Review of a nanobody design against a DUF86 domain-containing protein

The starting design was a nanobody (VHH) of 126 residues, modelled with all three CDR loops against a largely helical surface of a DUF86 domain-containing protein from Candidatus Magasanikbacteria. The target sequence may represent just one domain of that protein. Every structure and binding outcome described here came from computation rather than experiment.

Target sequence: MKKVRMVSVLLQDILVSCELIYDYINGLDYKDFLGSIKAQDCVNRRIEIIGEIVKSLPTMLRTEHPEIPWKSISGMRDILIHEYYHVDLALSWNVCQVEIPKLERLIKKIQKKIDSDNK

Starting nanobody: QVQLQESGGGLVQAGGSLRLSCAASGSISIKYPMGWYRQAPGKEREFVAGITLAGRLYYADSVKGRFTISRDNAKNTVYLQMNSLKPEDTAVYYCAVLERLEGAPRGFKPSNVDYWGQGTQVTVSS

Predicted structure:
């Protein structure tokens, strides 16, 4: 009971962070993103939050969904930051454009399966 | 497979108030971006108010300061409190769900809506 409710909240929080990323980059092309430290910082913070949420998900849930690259998602901050304070902006942008929409679709699929199984 | 049920429409005098509500059924554990739209006779359906997954609120310029959108955090129910109503507010009001919202407020444009309610008539008399 508490674990099912916690998983639903965590999945929802991943989706909230995806939505915020879309909002932060709304109307920007890559050149705009490169010129916006605010957008860069906001996006990277949300990617970091997504990674932390994934670490909090039950191991069984992650095992049941091998189509999702859980380890890559949870370690994404380390991949994006090459040095003390340098961020790989091209990779960060690609994450926003490709990986975040893909993650969103997969998380929604899990939500629907959990919702169906609770019937 | 989201079903939407609007309620609270009716006839009201100018200057009056109405509260619309809309329940999204089908899945109670899944939350959506949601909005209110309206369509006056002979006009295209237009955005009125929206609430994002993150809880951010957006309003059409014509209703700012008069209308308030809110959500029941325990369920997929959204409300539209309409104050200081004008005859120009007369329309069929539609509840809507978006499965995905790519930036606001532009993402709330009617062409991005995934599920519509059946609508509730609001009529504001002079």
């Amino acid at each position: 009971m508490k674990k099912v409710r916690m998983v639903s909240v965590l999945l929802q929080d991943i989706l909230v962070s995806c939505e915020l990323i879309y909002d932060y980059i709304n109307g920007l092309d890559y050149k705009d993103f490169l010129g916006s430290i605010k957008a860069q910082d906001c996006v990277n913070r949300r990617i970091e939050i997504i990674g932390e949420i994934v670490k909090s998900l039950p191991t069984m849930l992650r095992t049941e969904h091998p189509e999702i690259p859980w380890k890559s998602i949870s370690g994404m901050r380390d991949i994006l930051i090459h040095e003390y304070y340098h961020v790989d902006l091209a990779l960060s942008w690609n994450v926003c454009q490709v990986e975040i929409p893909k993650l969103e679709r997969l998380i929604k699929k899990i939500q629907k399966k959990i919702d169906s199984d609770n019937k | 497979q989201v079903q939407l049920q609007e309620s609270g429409g009716g006839l009201v005098q100018a200057g009056g108030s109405l509260r619309l509500s809309c329940a999204a059924s089908g899945s109670i554990s899944i939350k959506y971006p949601m909005g209110w739209y309206r369509q006056a006779p002979g006009k295209e359906r237009e955005f009125v108010a929206g609430i994002t997954l993150a809880g951010r609120l957006y309003y059409a310029d014509s209703v700012k300061g008069r209308f308030t959108i809110s959500r029941d955090n325990a369920k997929n129910t959204v409300y539209l409190q309409m104050n200081s109503l004008k005859p120009e507010d007369t329309a069929v009001y539609y509840c809507a769900v978006l499965e995905r919202l790519e930036g606001a407020p532009r993402g709330f444009k009617p062409s991005n809506v995934d599920y519509w309610g059946q609508g509730t008539q609001v009529t504001v008399s002079s």

Residues are numbered sequentially along each chain, without an antibody numbering scheme. In CDR1, S27 and S29 hydrogen-bonded to target D115, I30 rested against target Q111 and K112, and K31 lay against target Q12. CDR2 gathered around target E19, which accepted hydrogen bonds from T52 and from the backbone of L53 and A54. The L53 side chain covered target L15, V16 and E19, A54 touched target L20, and R56 formed a salt bridge with target D23.

In CDR3, the backbone of E99 bonded to target K108 and that of A104 to target D23. Binder R100 lay against target Y22 and E104, with a hydrogen bond to the first and a salt bridge to the second. Each variant below carried one edit to the nanobody and was compared with the running best, initially the starting design.

Variant 1. A104G, in CDR3, left predicted affinity about the same. The hydrogen bond to target D23 came from the backbone, so glycine kept it without alanine's methyl group. Nearby, binder R100 lost its hydrogen bond to target Y22 and its packing against Y22 and E104. Neither the methyl nor those contacts appeared to matter much, and the edit was not kept.

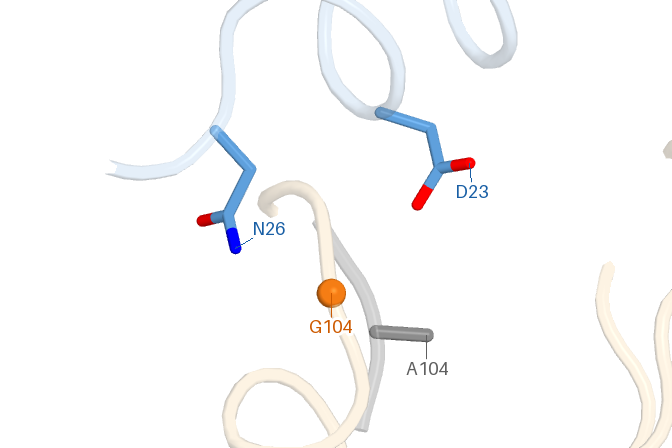
A104G is shown near target D23 and N26, with the old side chain in gray, the new one in orange and target residues in blue. The close-ups each come from a single predicted structure, whose polar contacts are dashed; the text goes by what most predictions agree on, which may be fewer bonds.

Variant 2. For S29F, in CDR1, the predicted effect was positive. Serine had offered a hydrogen bond to target D115. Phenylalanine settled against target V4, S8, I114 and N118, while its backbone maintained a bond to D115. The neighboring residues also engaged: binder G26 made a backbone hydrogen bond to target K119, and binder I28 made one to D115 and leaned on N118. The ring probably helped by covering a partly hydrophobic patch that serine was too small to reach, seating the rest of the loop as it did so. This variant became the running best.

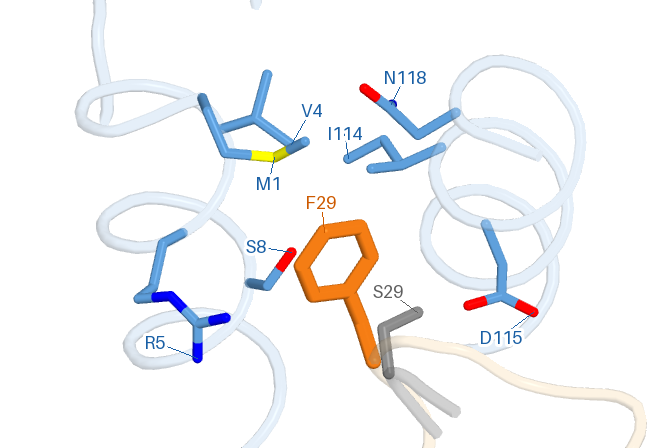
S29F is shown among target V4, S8, I114, D115 and N118.

Variant 3. K31R, in CDR1, had a neutral predicted effect. Arginine lay against target Q12 just as lysine had. Both side chains are long and positively charged, and arginine's broader tip found no new partner, which may be why the exchange made little difference. K31 stayed.

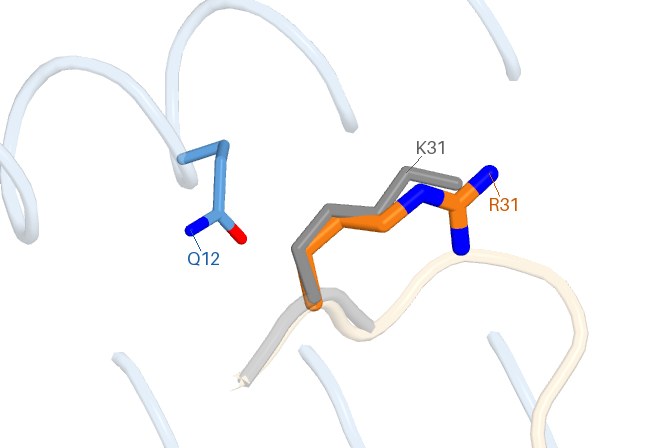
K31R is shown beside target Q12.

Variant 4. With R56K, in CDR2, predicted affinity was essentially unchanged. Lysine preserved the salt bridge to target D23, suggesting that either basic side chain could serve this aspartate. Binder E102 stopped resting on target Y22, at no evident cost. The running best retained R56.

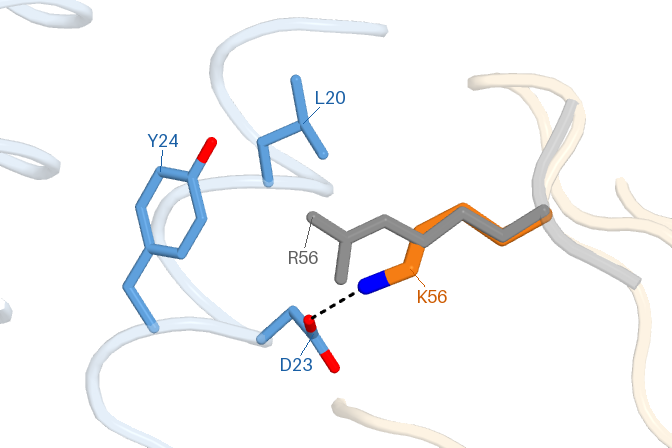
R56K is shown with target L20, D23 and Y24.

Variant 5. L53N, in CDR2, decreased predicted affinity sharply. Leucine had lain against target L15 and E19 while its backbone bonded to E19. With asparagine the nanobody could not be placed reliably, so there were no trustworthy new contacts to compare. Asparagine is similar in size but polar, and an amide would be a poor cover for the hydrocarbon side chain of L15. That mismatch was a plausible cause, and the edit was dropped.

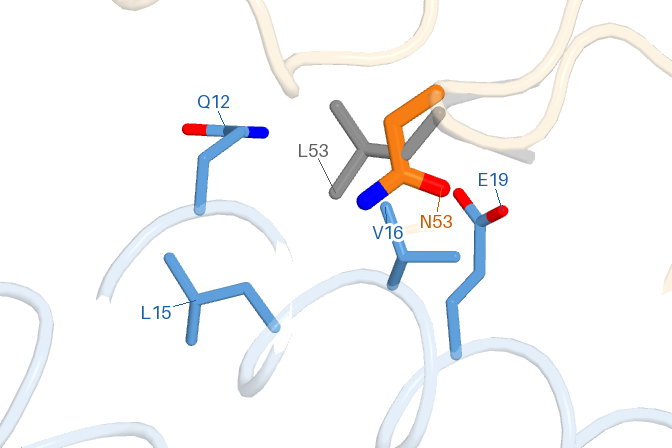
L53N is shown near target Q12, L15, V16 and E19, with the variant laid onto the earlier design's pose.

Variant 6. L101I, in CDR3, produced no appreciable change in predicted affinity. Leucine had only grazed target E19 and Y22, whereas isoleucine nestled against L15, E19, Y22, E104 and K108. Elsewhere, binder I28 lost contact with target N118, F29 lost contact with target I114, and E99 gave up a salt bridge to target K112 that was present in the running best. The gains and losses may have cancelled. L101 remained.

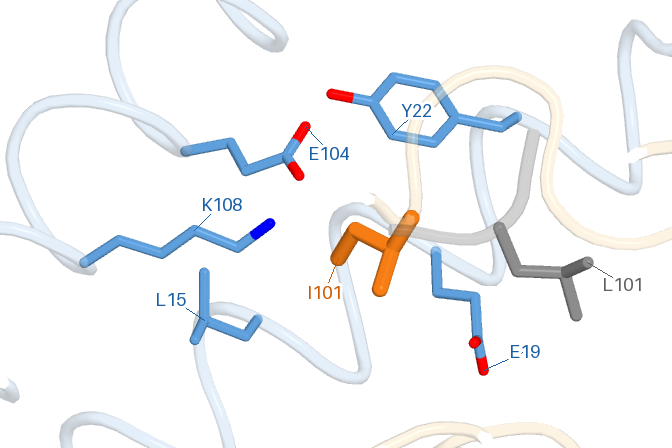
L101I is shown among target L15, E19, Y22, E104 and K108.

Variant 7. The predicted effect of T52H, in CDR2, was strongly negative. Threonine had hydrogen-bonded to target E19, and the histidine variant gave no dependable binding arrangement. Histidine can also donate a hydrogen bond, but its ring is larger and holds the donor farther from the backbone. It may not have fitted where the loop approached E19 so closely. The edit was discarded.

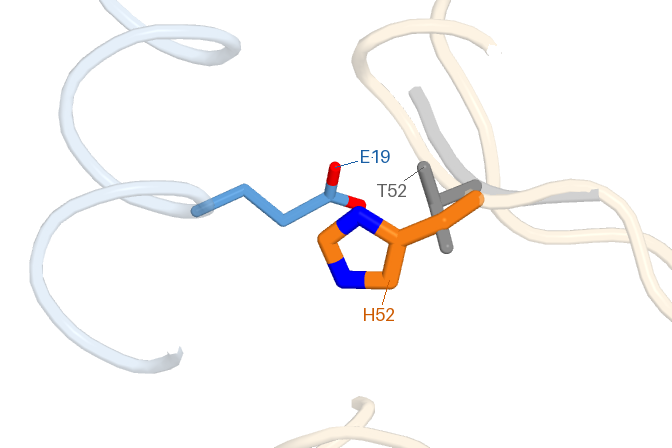
T52H is shown near target E19, with the variant laid onto the earlier design's pose.

Variant 8. Predicted affinity increased with G107Q, in CDR3. Glycine had made no consistent contact, while glutamine reached target E19 and hydrogen-bonded to it. A neutral amide on a flexible arm suits a carboxylate, and this one brought CDR3 to a residue already held by CDR2. Binder L53 also gained contact with target Q12, and L101 settled onto target L15 and Y22. The new bond and closer packing apparently outweighed the loss of the salt bridge from binder E99 to target K112 and of the polar links from binder R100 to target Y22 and E104. The running best was now S29F+G107Q.

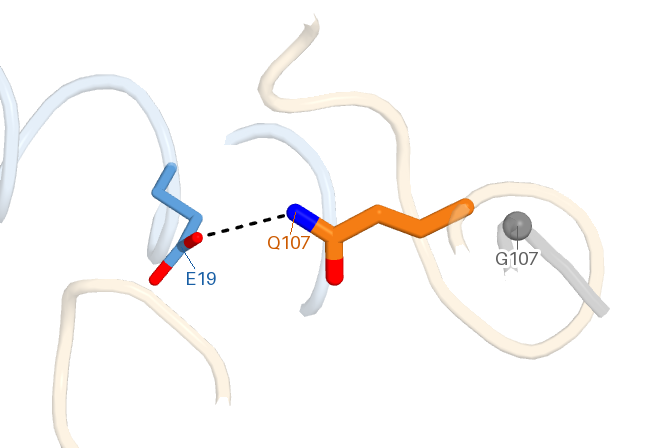
G107Q is shown with target E19.

Variant 9. K31R, this time on the S29F+G107Q background, left predicted affinity level. Arginine kept lysine's contact with target Q12 and added a backbone hydrogen bond to it. That bond did not involve arginine's side chain and brought no discernible benefit. The two basic residues looked interchangeable on both backgrounds, and lysine was retained.

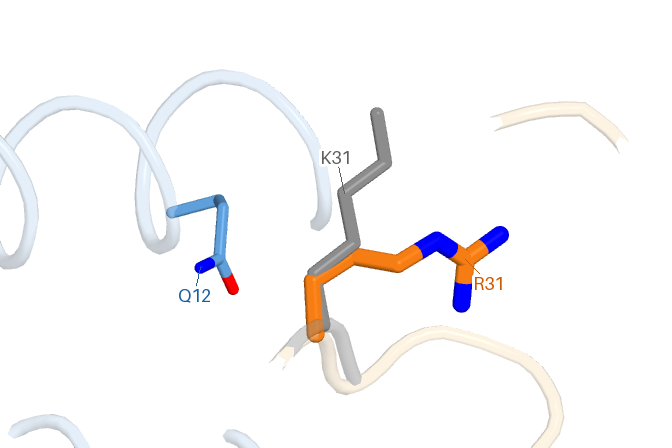
K31R is shown against target Q12.

Variant 10. I30Y, in CDR1, caused a large decrease in predicted affinity. Isoleucine had fitted against target Q111, K112 and D115, polar residues whose carbon stems can support a compact hydrophobic side chain. Tyrosine left that site and merely brushed target Q12. The hydrogen bond from binder T52 to target E19 also disappeared, so the disturbance reached CDR2. The ring was probably too bulky for the original seat, and I30 was kept.

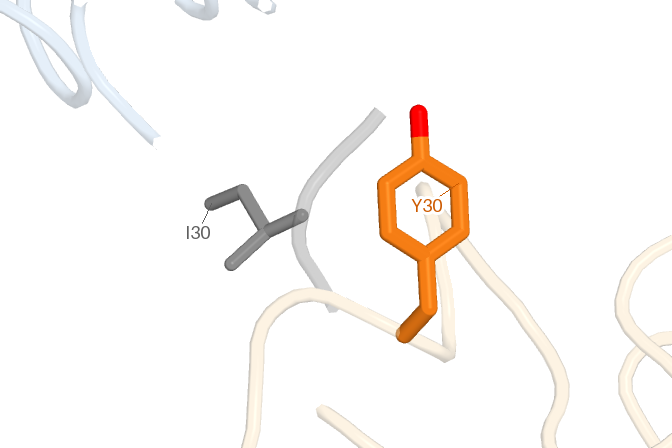
I30Y is shown with the old binder laid onto the new pose, with no target residue close enough to be drawn.

Variant 11. For P105G, in CDR3, the predicted effect was negligible. Proline had been in marginal contact with target N26, and glycine had no lasting partner. The neighboring A104 lost its backbone bond to N26. Meanwhile, binder F29 gained contact with target R5, the K31 backbone bonded to target Q12, and E99 regained its salt bridge to target K112. Proline's rigidity seemed dispensable at this edge of the interface, but removing it offered no advantage, so it stayed.

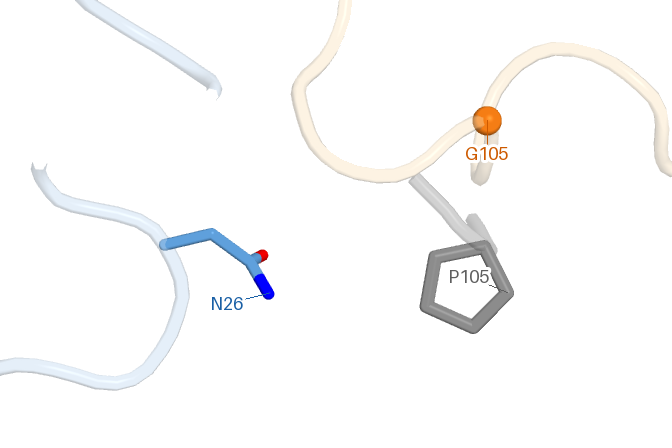
P105G is shown near target N26.

Variant 12. L101Y, in CDR3, had a negative predicted effect. In the running best, leucine now sat against target L15, E19, Y22, E104 and K108. Tyrosine kept these contacts except the one with E19, and binder L53 lost its contact with target Q12. Since isoleucine had been tolerated on the earlier background, the site seemed to suit a branched aliphatic side chain better than a long aromatic one. The edit was not adopted.

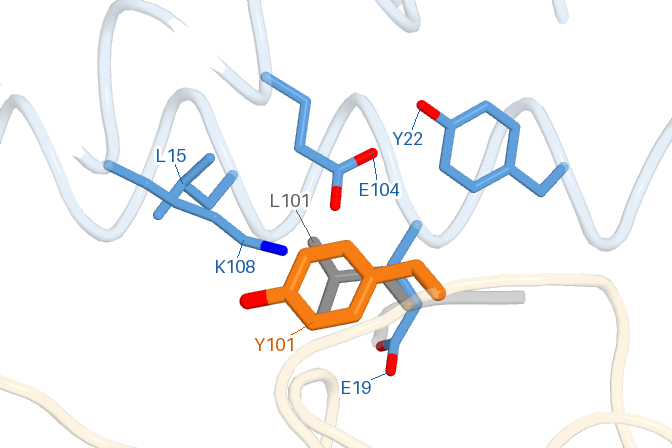
L101Y is shown among target L15, E19, Y22, E104 and K108.

Variant 13. Predicted affinity decreased steeply with T52K, in CDR2. Lysine gave up threonine's hydrogen bond to target E19, lying along that residue and forming a salt bridge with target D23 instead. Binder K31 also gained a salt bridge, to target D115. However, CDR1 lost the hydrogen bonds from G26 to target K119 and from S27 and I28 to D115. As with histidine, a larger residue at position 52 seemed incompatible with the close fit at E19, and the new charge pairs did not compensate. T52 stayed.

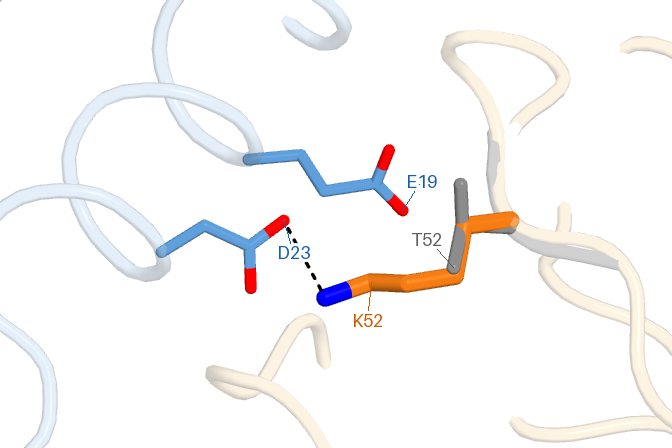
T52K is shown with target E19 and D23.

Variant 14. G26S, at the start of CDR1, had a markedly negative predicted effect. Glycine's backbone bond to target K119 gave way to a serine hydrogen bond to target D115. Binder I28 lost its backbone bond to D115, and F29 came away from target V4 and S8. New contacts appeared from binder K31 to target S8 and Q12 and from Y32 to target K108. Even a small side chain seemed to rearrange the loop at the expense of the phenylalanine's fit. The edit was rejected.

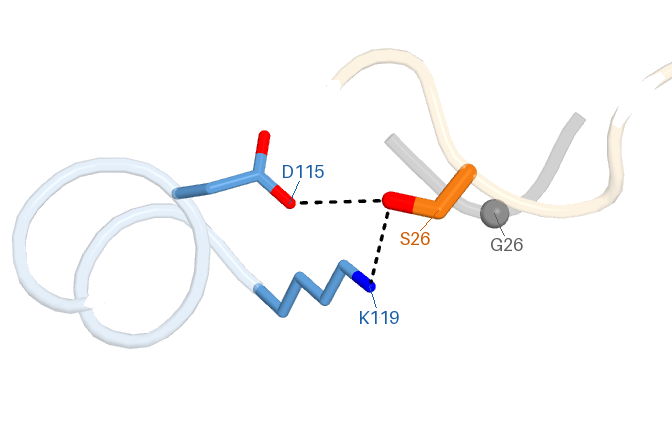
G26S is shown with target D115 and K119.

Variant 15. G26K, at the same position, decreased predicted affinity greatly. The backbone bond to target K119 was lost, and the new lysine put a positive charge close to that positively charged residue. Binder S27 lost its bond to target D115, and F29 again left target V4 and S8, despite gains from binder I28 to D115, K31 to Q12 and Y32 to K108. Repulsion may have contributed, but neutral serine had also fared badly. The likelier shared cause was that the loop needed glycine's small size or backbone freedom, and G26 remained.

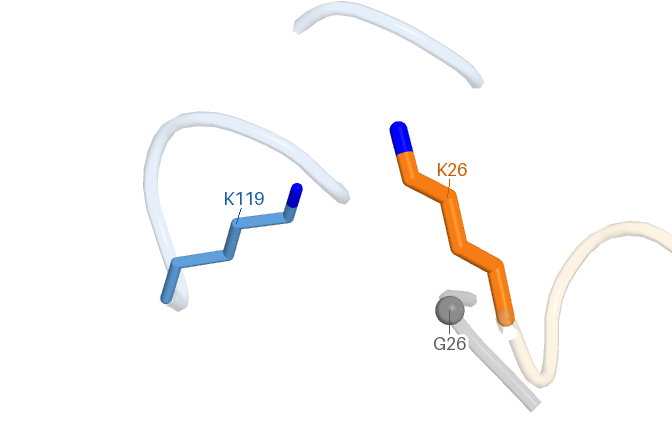
G26K is shown near target K119.

Variant 16. With A54T, in CDR2, the predicted effect was negative and large. Threonine kept alanine's backbone bond to target E19 and its contact with target L20, and added a side-chain bond to E19 and contact with target V16. Binder E99 also recovered its salt bridge to target K112. Yet binder T52 lost its hydrogen bond to E19, and L53 lost contact with target Q12. The branched side chain may have crowded the loop and displaced T52 from the carboxylate, although the contacts did not fully explain the size of the drop. Alanine was retained.

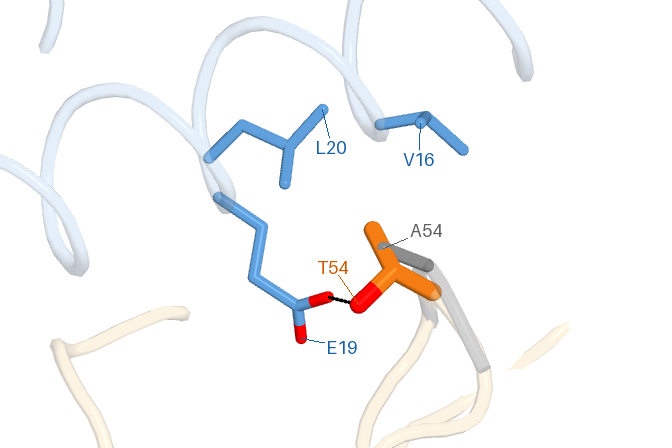
A54T is shown with target V16, E19 and L20.

Variant 17. E102D, in CDR3, made little difference to predicted affinity. Glutamate had only skimmed target Y22, and the shorter aspartate was similarly peripheral to Y22 and E19. Binder T52 gained packing against E19, and E99 formed the salt bridge to target K112, without a net benefit. The length of this acidic side chain appeared unimportant, and the edit was not carried forward.

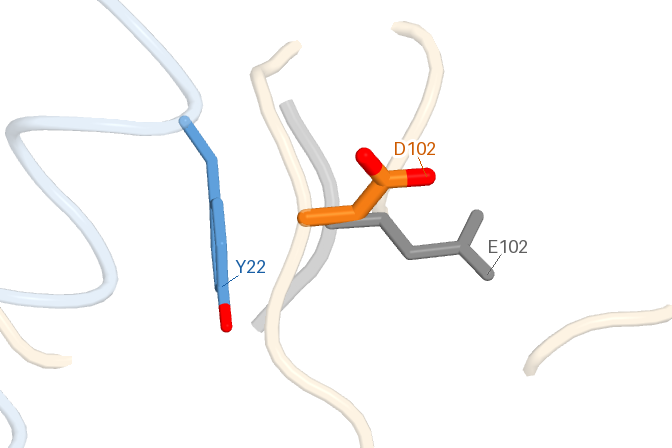
E102D is shown near target Y22.

The best design overall was S29F+G107Q. Its predicted affinity was far higher than that of the starting nanobody, and its interface was modelled with confidence.

Final nanobody: QVQLQESGGGLVQAGGSLRLSCAASGSIFIKYPMGWYRQAPGKEREFVAGITLAGRLYYADSVKGRFTISRDNAKNTVYLQMNSLKPEDTAVYYCAVLERLEGAPRQFKPSNVDYWGQGTQVTVSS

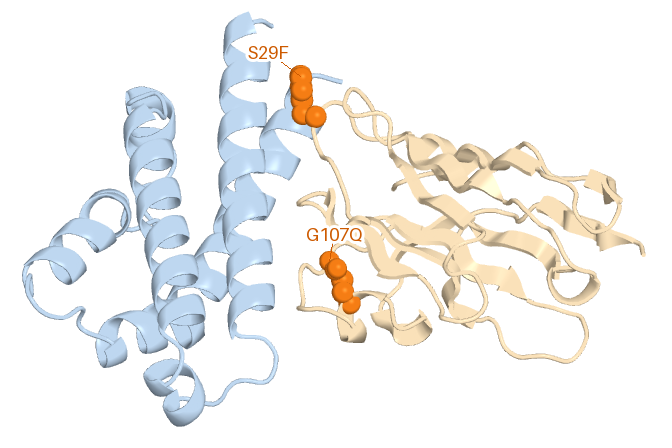
The whole final complex is shown with the target in pale blue, the binder in pale orange and the side chains that differ from the start as orange spheres.

Against this target, the predictions favored a close fit in two regions. Around target D115, they favored a CDR1 with glycine at position 26, a phenylalanine ring at 29 covering target V4, S8, I114 and N118, and a compact isoleucine at 30 against target Q111 and K112. Around target E19, they favored neutral hydrogen-bond donors: a short threonine at 52, the backbone of 53 and 54, and a glutamine at 107. Beside these, the preferred side chains were leucine at 53 over target L15 and V16, a small alanine at 54, and a branched aliphatic residue at 101 against target L15 and Y22.

Lysine and arginine served equally in the models at positions 31 and 56, the latter paired with target D23, and the edits at 102, 104 and 105 mattered little. The predictions argued against adding a side chain at 26, enlarging 30, 52 or 54, making 53 polar, or placing tyrosine at 101. Extra hydrogen bonds and salt bridges did not rescue predicted affinity when they came at the cost of the CDR1 fit or the T52 bond to target E19.